Tuning a nanobody against a bacterial tRNA methyltransferase

A lone tryptophan sat on a strand in this binding site, among loops and helix residues that mixed hydrophobic side chains with charged ones. The target was a putative bacterial tRNA (cytidine(34)-2'-O)-methyltransferase, or possibly one domain of it, and the binder was a 125-residue nanobody. All structures and binding changes here came from a computational model, and none was observed in an experiment.

Target sequence: MLKVVLYQPEIPQNAGNIARTCAAAGLELHLVRPLGFQWASPKLRRAGLDYWSELHYTLHDSWEAFLARLPDSAQVWAFSSKVSTRYSQVRYGPEDYLLFGPESRGLPQAVLERFPAVTIPMPGRGGRSLNLAVAVGIGVYEALRQLEFQVR

Starting nanobody: QVQLVESGGGVVQTGDSLMLSCTVSGHIFDVKGMGWFRQTPRKQREFVAAINPRGTITIYGNSVKGRFTVSRDNAKNMVYLRMNSLKPEDTAVYFCAVKERGARLRESEDSYEYWGQGTQVTVSS

Here is the predicted structure of the unmutated complex.
Amino acid sequence: MLKVVLYQPEIPQNAGNIARTCAAAGLELHLVRPLGFQWASPKLRRAGLDYWSELHYTLHDSWEAFLARLPDSAQVWAFSSKVSTRYSQVRYGPEDYLLFGPESRGLPQAVLERFPAVTIPMPGRGGRSLNLAVAVGIGVYEALRQLEFQVR
Amino acid sequence: QVQLVESGGGVVQTGDSLMLSCTVSGHIFDVKGMGWFRQTPRKQREFVAAINPRGTITIYGNSVKGRFTVSRDNAKNMVYLRMNSLKPEDTAVYFCAVKERGARLRESEDSYEYWGQGTQVTVSS
């Protein structure tokens, strides 16, 4: 099962939308504290109410707690605008982790230095970043496309 | 198709230094870990060193720790092994290898999926 990892996510609406995507696509969701919102907030629960019961998710107390539980064989793909290897150029496996950073900052350098990193190209001239939930959707569905949607 | 070509082997004397290079052709070199192994006559293949995709984490076999340094240049698709204070027991064919999937560096040759042809290093006493 593919896994989405949100490093210290800041916006509850993005987390809710990502939960919907993970539930629909049959993915695990991992959230690494600190969060920019309360996990039990009514807004978060309402945004994902029907999907949270179907979703396998884990709250990790810290980045170090996540790393301690990460299997030795795990493949992690860090998504970042700071690298040149395109997200579509790598081979995704059925047990891979797709790692995304907080909305305001992206992944810190120390995290990017640990894992192979990929970028979603943005050919427009505006220099804008993608919304986190959109970036997750793009990464997830490229991985699913390569796996021929065989992730049950 | 990934191809690996080692170079820089040769005959040296005890105490000398030598640098091996490995050129890796194929896509996405900078997302793969790399390893160095060696094969001595009549012995099994031995782990020497490994380096993660970003070049920030390295591990070494016990027999070479403190003497050998692994490094990489992702812009040139190259991985290096600097060997200092060479001993006759370092005589071997040295192979570079591309690590199989996974977040952690591994010493087992089973964790590596593509291998070079090897380069001979001979250390005279």

Numbering runs sequentially along each chain, with no antibody scheme applied. At the start, the nanobody's CDR1 lay against that tryptophan, Trp77, and the target's Thr85, Gln89, Val90 and Pro116. CDR2 met Glu113 and Pro116, while CDR3 reached Asp72, Ala74, Gln75 and Asp96, among others. Each candidate carried one nanobody mutation and was compared with the baseline, meaning the best design up to that point.

The first candidate, N52D in CDR2, made predicted affinity fall sharply. Asn52 had only grazed the target's Glu113 and Arg114, and with aspartate the model found no reliable binding arrangement. Aspartate has nearly the same shape but cannot donate a side-chain hydrogen bond, and its charge may have been unwelcome beside Glu113.

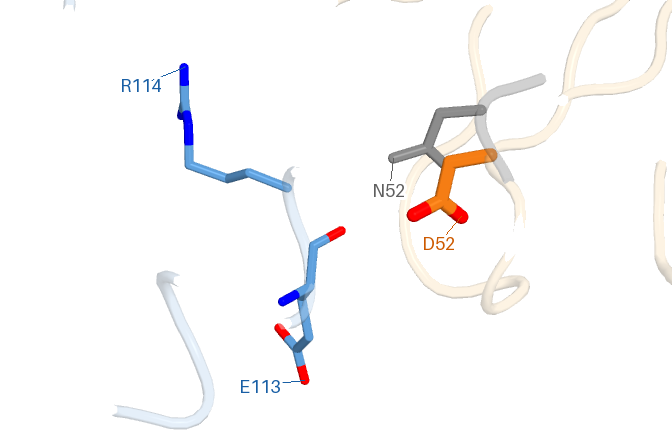
N52D near Glu113 and Arg114, with the old side chain in gray, the new one in orange and target residues in blue. The close-ups each come from a single predicted structure, whose polar contacts are dashed; the discussion ignores those that don't recur across predictions.

I28K in CDR1 was expected to hurt. Ile28 had rested against the target's Gln89 and Val90, whereas the lysine variant could not be placed with confidence. A flexible, charged side chain was probably a poor substitute for a branched hydrocarbon there.

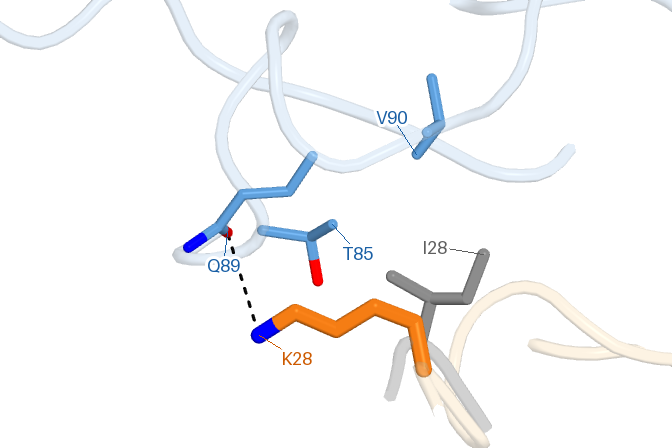
I28K beside the target's Thr85, Gln89 and Val90.

With G102R in CDR3, predicted affinity dropped steeply. Gly102 had hydrogen-bonded through its backbone to the target's Gln75, and the arginine variant gave no trustworthy complex. Glycine lets a loop approach closely and bend in unusual ways, so arginine may have been too bulky or too restrictive.

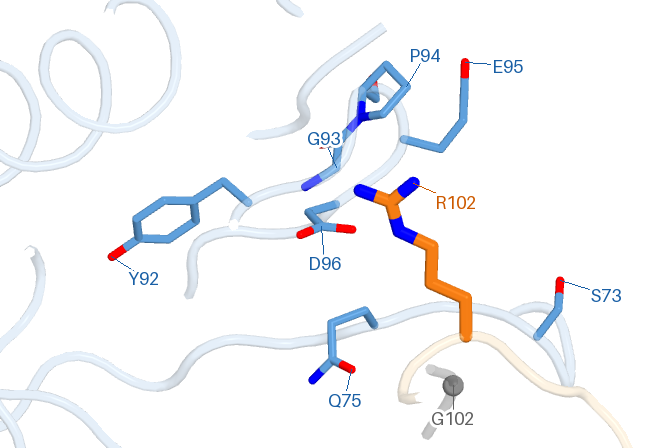
G102R laid onto the earlier design's pose, near target residues including Ser73, Gln75 and Asp96.

T56A in CDR2 was expected to help greatly, and it became the baseline. Thr56 had both touched the target's Glu113 and hydrogen-bonded to its backbone, and alanine kept only the touch. Losing a bond does not explain a gain. However, the nanobody's Asn52 bonded to the Glu113 backbone in the new baseline, so the smaller side chain may have let the loop settle differently.

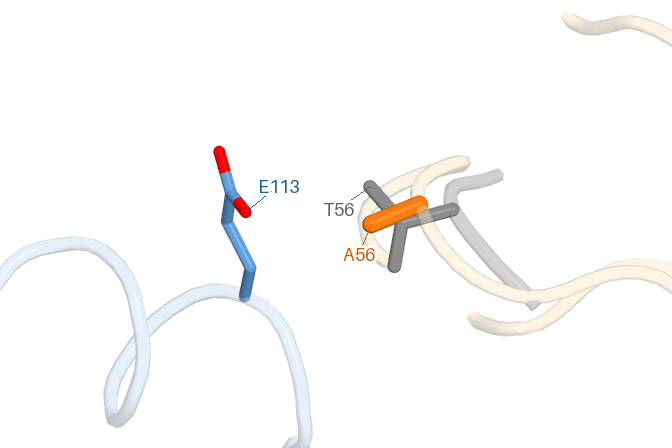
T56A next to the target's Glu113.

Next came N52S, with a large fall in predicted affinity. Serine lost the bond from Asn52 to the target's Glu113 backbone and hardly reached that residue. Its hydroxyl can donate a hydrogen bond, but it presumably sat on too short a side chain.

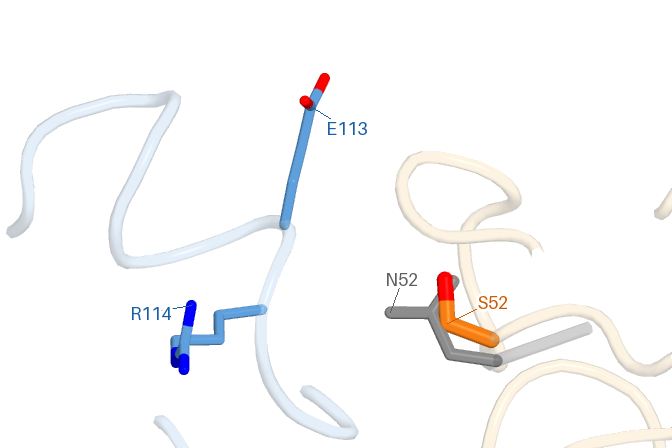
N52S with the target's Glu113 and Arg114.

Predicted affinity rose with R104W in CDR3, which was carried forward alongside T56A. Arg104 had formed a salt bridge with the target's Asp72. Tryptophan gave that up but stayed against Asp72, added packing on Leu70 and Arg114, and hydrogen-bonded to the backbone of Pro71. A broad ring can cover both a leucine and the hydrocarbon stretch of an arginine, which likely outweighed the lost charge pair.

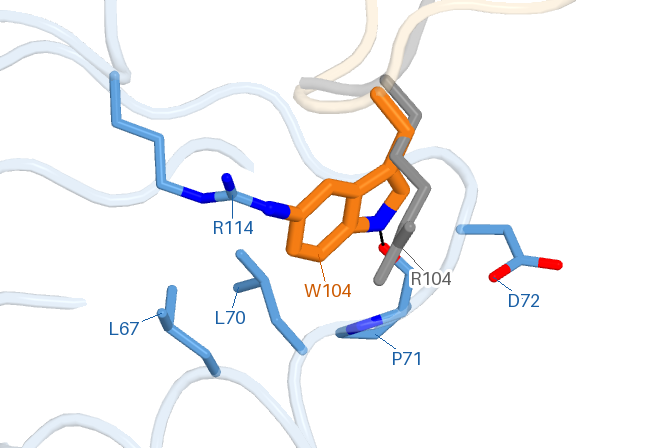
R104W among the target's Leu67, Leu70, Pro71, Asp72 and Arg114.

R54S in CDR2 lowered predicted affinity. Arg54 had leaned on the target's Glu113, and serine kept that contact while adding a hydrogen bond to the Glu113 backbone. The contacts alone did not account for the decline, though arginine's larger surface or its charge near the glutamate may have mattered.

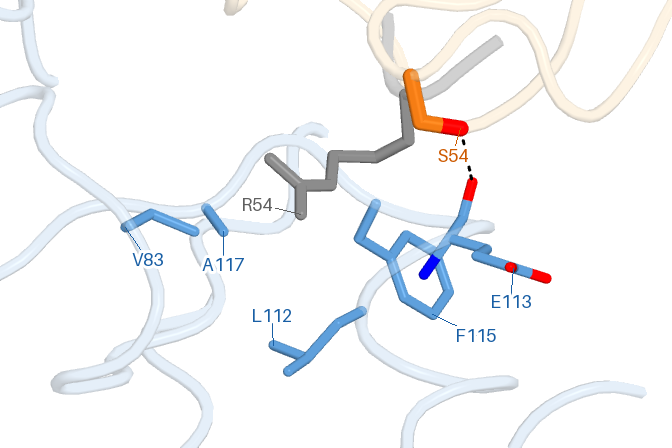
R54S near the target's Val83, Leu112, Glu113, Phe115 and Ala117.

The CDR1 mutation D30P was expected to hurt badly. Asp30 had hydrogen-bonded to the target's Thr85, and the proline variant had no dependable docked structure. Proline lacks a polar side chain and constrains the backbone, and either feature could have been responsible.

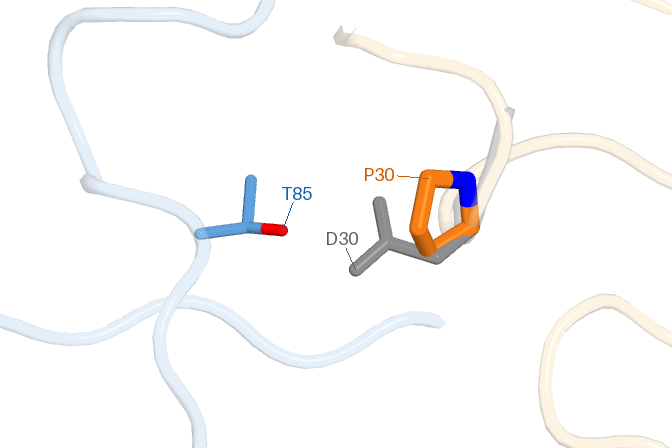
D30P laid onto the earlier design's pose, beside the target's Thr85.

When A103F was tried in CDR3, predicted affinity fell. Ala103 had made a backbone-to-backbone hydrogen bond with the target's Ala74 and touched Phe115. Phenylalanine kept both and also reached Leu70 and Arg114, but the nanobody's Trp104 lost its own contact with Arg114. The neighboring rings may have competed for the same surface.

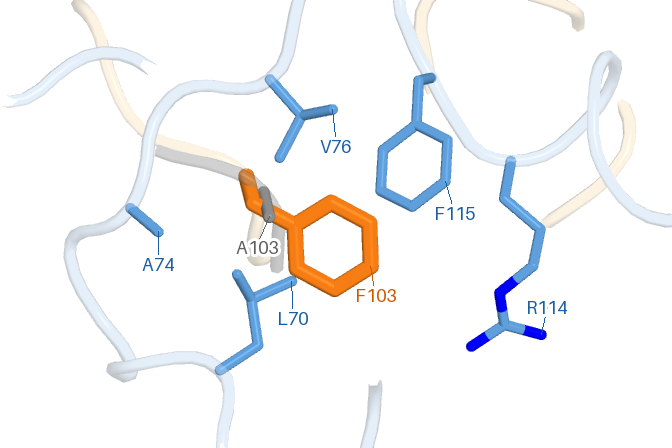
A103F among the target's Leu70, Ala74, Val76, Arg114 and Phe115.

G102D brought a steep fall in predicted affinity. Aspartate preserved glycine's backbone bond to the target's Gln75 and added contact with Ser73. Elsewhere, the nanobody's Trp104 gained a bond to the backbone of the target's Asp72, while Arg106 lost its salt bridge to that residue. The added side chain seemed to shift the loop, and its negative charge near Asp72 may have added to the cost.

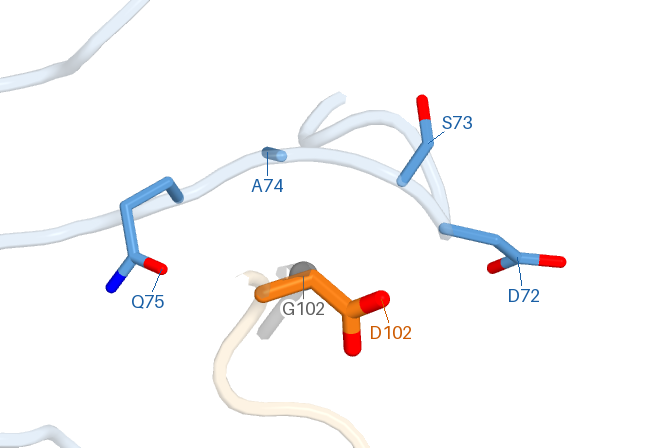
G102D beside the target's Asp72, Ser73, Ala74 and Gln75.

The conservative mutation R54K was expected to hurt. Lysine lay against the target's Glu113 as arginine had, so the contacts offered no explanation. Taken with the serine result, this suggested that positive charge alone was not enough, and that arginine's flat guanidinium group contributed something.

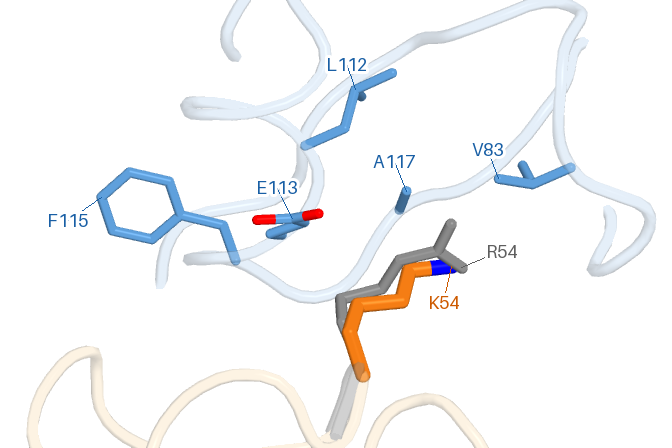
R54K near the target's Val83, Leu112, Glu113, Phe115 and Ala117.

Predicted affinity went down with R106I in CDR3. Arg106 had packed against the target's Asp72 and formed a salt bridge with it, whereas isoleucine made no lasting contact. The nanobody's Ala103 also came away from Phe115, and Trp104 from Leu70 and Asp72. The charge pair may therefore have helped hold this stretch of loop against the target.

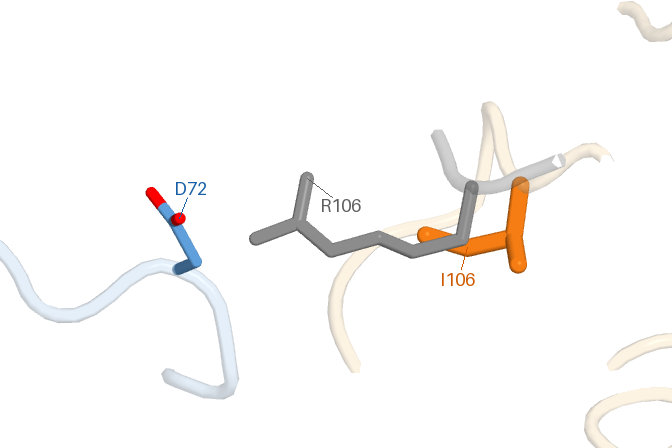
R106I near the target's Asp72.

N52F was expected to weaken binding. Phenylalanine traded the bond from Asn52 to the target's Glu113 backbone for packing on Arg114, and the nanobody's Arg54 picked up a bond to the backbone of Leu112. These gains apparently did not compensate. Like aspartate and serine, phenylalanine could not offer an amide donor with asparagine's reach.

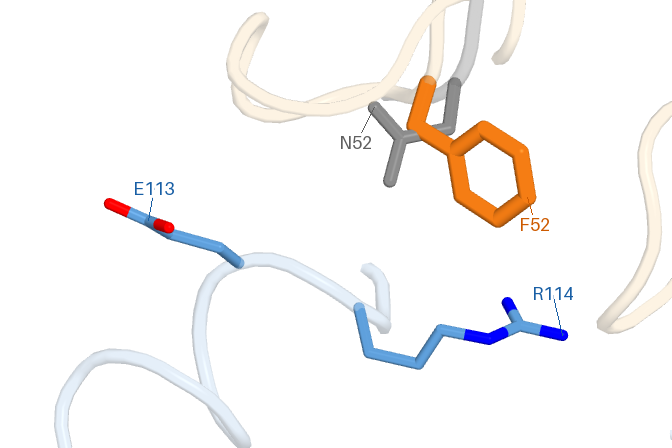
N52F with the target's Glu113 and Arg114.

R106S reduced predicted affinity. Serine lost arginine's packing and salt bridge with the target's Asp72 and found no stable partner, although the nanobody's Trp104 gained a bond to the Asp72 backbone. With both a hydrophobic and a polar replacement falling short, a long, positive side chain looked like the important feature.

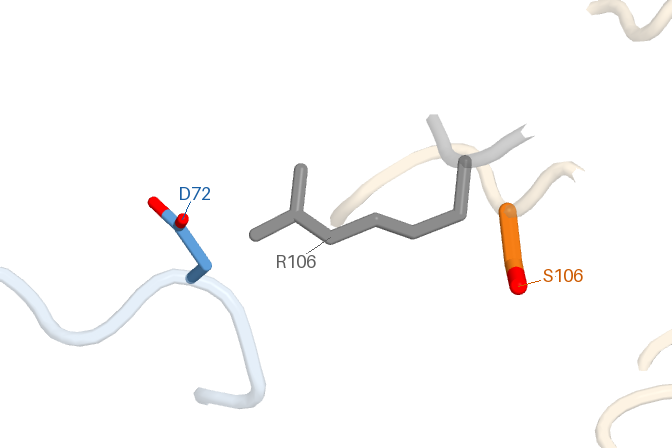
R106S near the target's Asp72.

For G102S, the prediction was a fall in affinity. Serine retained the backbone bond to the target's Gln75 and added a hydrogen bond to the backbone of Asp72. The penalty was milder than with arginine or aspartate, consistent with a position that preferred as little side chain as possible.

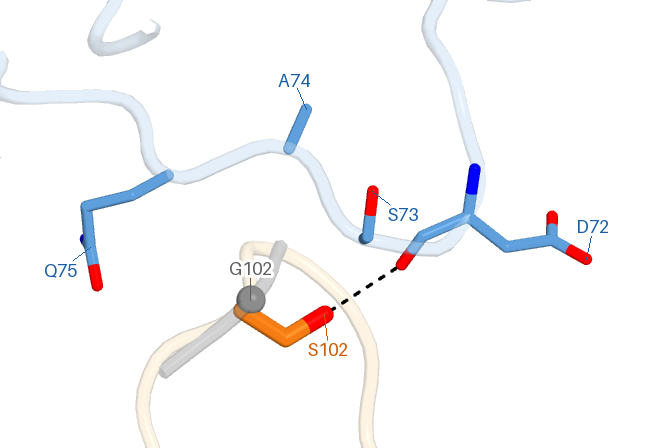
G102S beside the target's Asp72, Ser73, Ala74 and Gln75.

K32I in CDR1 was expected to help, and it joined T56A and R104W in the baseline. Neither lysine nor isoleucine made persistent contact with the target. The differences appeared in CDR3, where Ala103 exchanged the target's Phe115 for Leu70 and Trp104 gained contact with Leu67. The benefit was presumably indirect, perhaps through the way the nanobody's loops supported each other, but the contacts did not establish a mechanism.

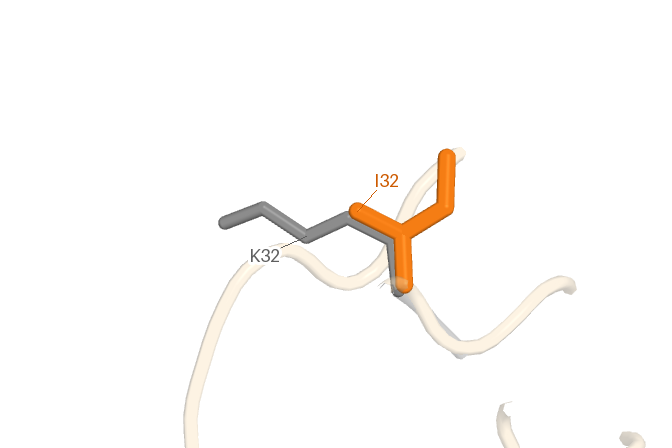
K32I, with no target residue close enough to be drawn.

V31L in CDR1 sent predicted affinity down sharply. Val31 had nestled against the target's Trp77, Val90 and Pro116, and with leucine the model could not settle on a convincing complex. Leucine is also hydrophobic but is longer and branches farther from the backbone, so this patch probably demanded a close match in shape.

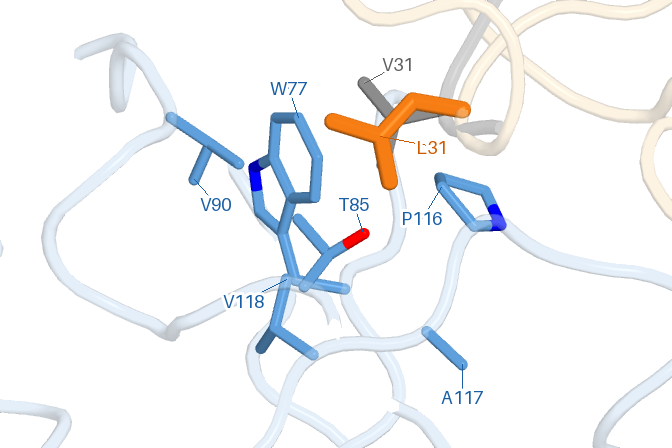
V31L among target residues including Trp77, Thr85, Val90 and Pro116.

G102L was expected to hurt a great deal. In place of glycine's backbone bond to the target's Gln75, leucine merely brushed Ala74, and over in CDR2 Asn52 lost a bond to the Arg114 backbone. Positive, negative, small polar and hydrophobic replacements had now all been unfavorable, which pointed to limited room or a need for glycine's backbone freedom.

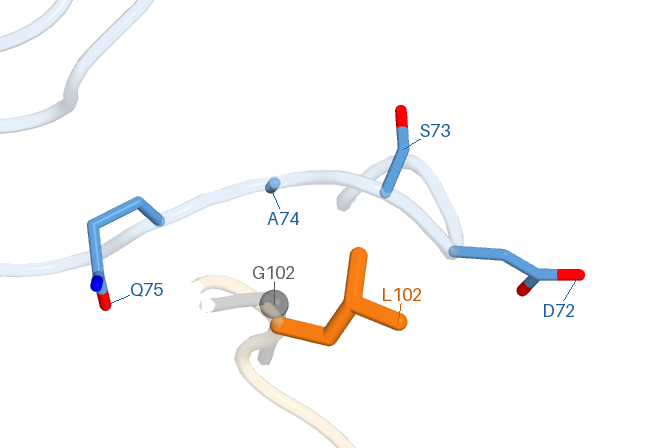
G102L beside the target's Asp72, Ser73, Ala74 and Gln75.

The best design overall combined T56A, R104W and K32I. Its predicted affinity was far above that of the starting nanobody, and its interface was modelled with confidence.

Final nanobody: QVQLVESGGGVVQTGDSLMLSCTVSGHIFDVIGMGWFRQTPRKQREFVAAINPRGAITIYGNSVKGRFTVSRDNAKNMVYLRMNSLKPEDTAVYFCAVKERGAWLRESEDSYEYWGQGTQVTVSS

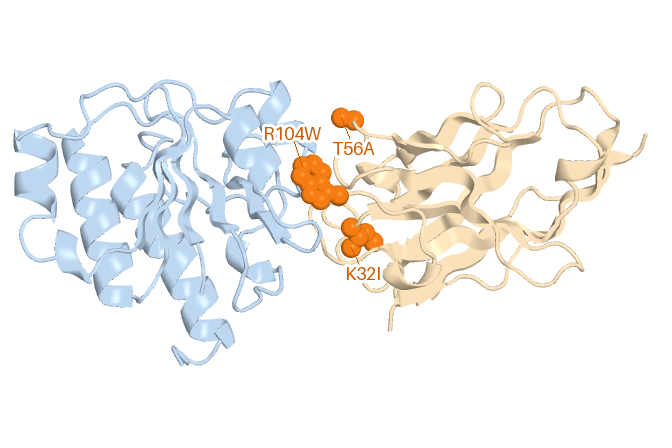
The whole final complex, with the target in pale blue, the nanobody in pale orange and side chains that differ from the start as orange spheres.

In CDR1, the predictions favored a compact valine at position 31 against the target's Trp77, Val90 and Pro116, with Ile28 against Thr85 and Gln89 and Asp30 hydrogen-bonding to Thr85. Isoleucine was preferred to lysine at 32, just outside the interface. In CDR2, they favored Asn52 bonding to the backbone of the target's Glu113 and Arg114, with arginine at 54 and a small alanine at 56, both against Glu113.

In CDR3, they favored glycine at 102 and alanine at 103, whose backbones bonded to the target's Gln75 and Ala74. Position 104 did better with a large aromatic covering Leu67, Leu70, Asp72 and Arg114, and 106 with an arginine paired to Asp72. The nanobody's Pro53, Ile57 and Arg101 also made contacts, the last including a salt bridge to the target's Asp96, but none of them was varied.

The predictions argued against any side chain at 102, extra bulk at 31 or 103, lysine at 28, proline at 30, and replacing Asn52, Arg54 or Arg106. They also cautioned against choosing a mutation for its new contacts alone, since several candidates gained a hydrogen bond or extra packing and still lost predicted affinity.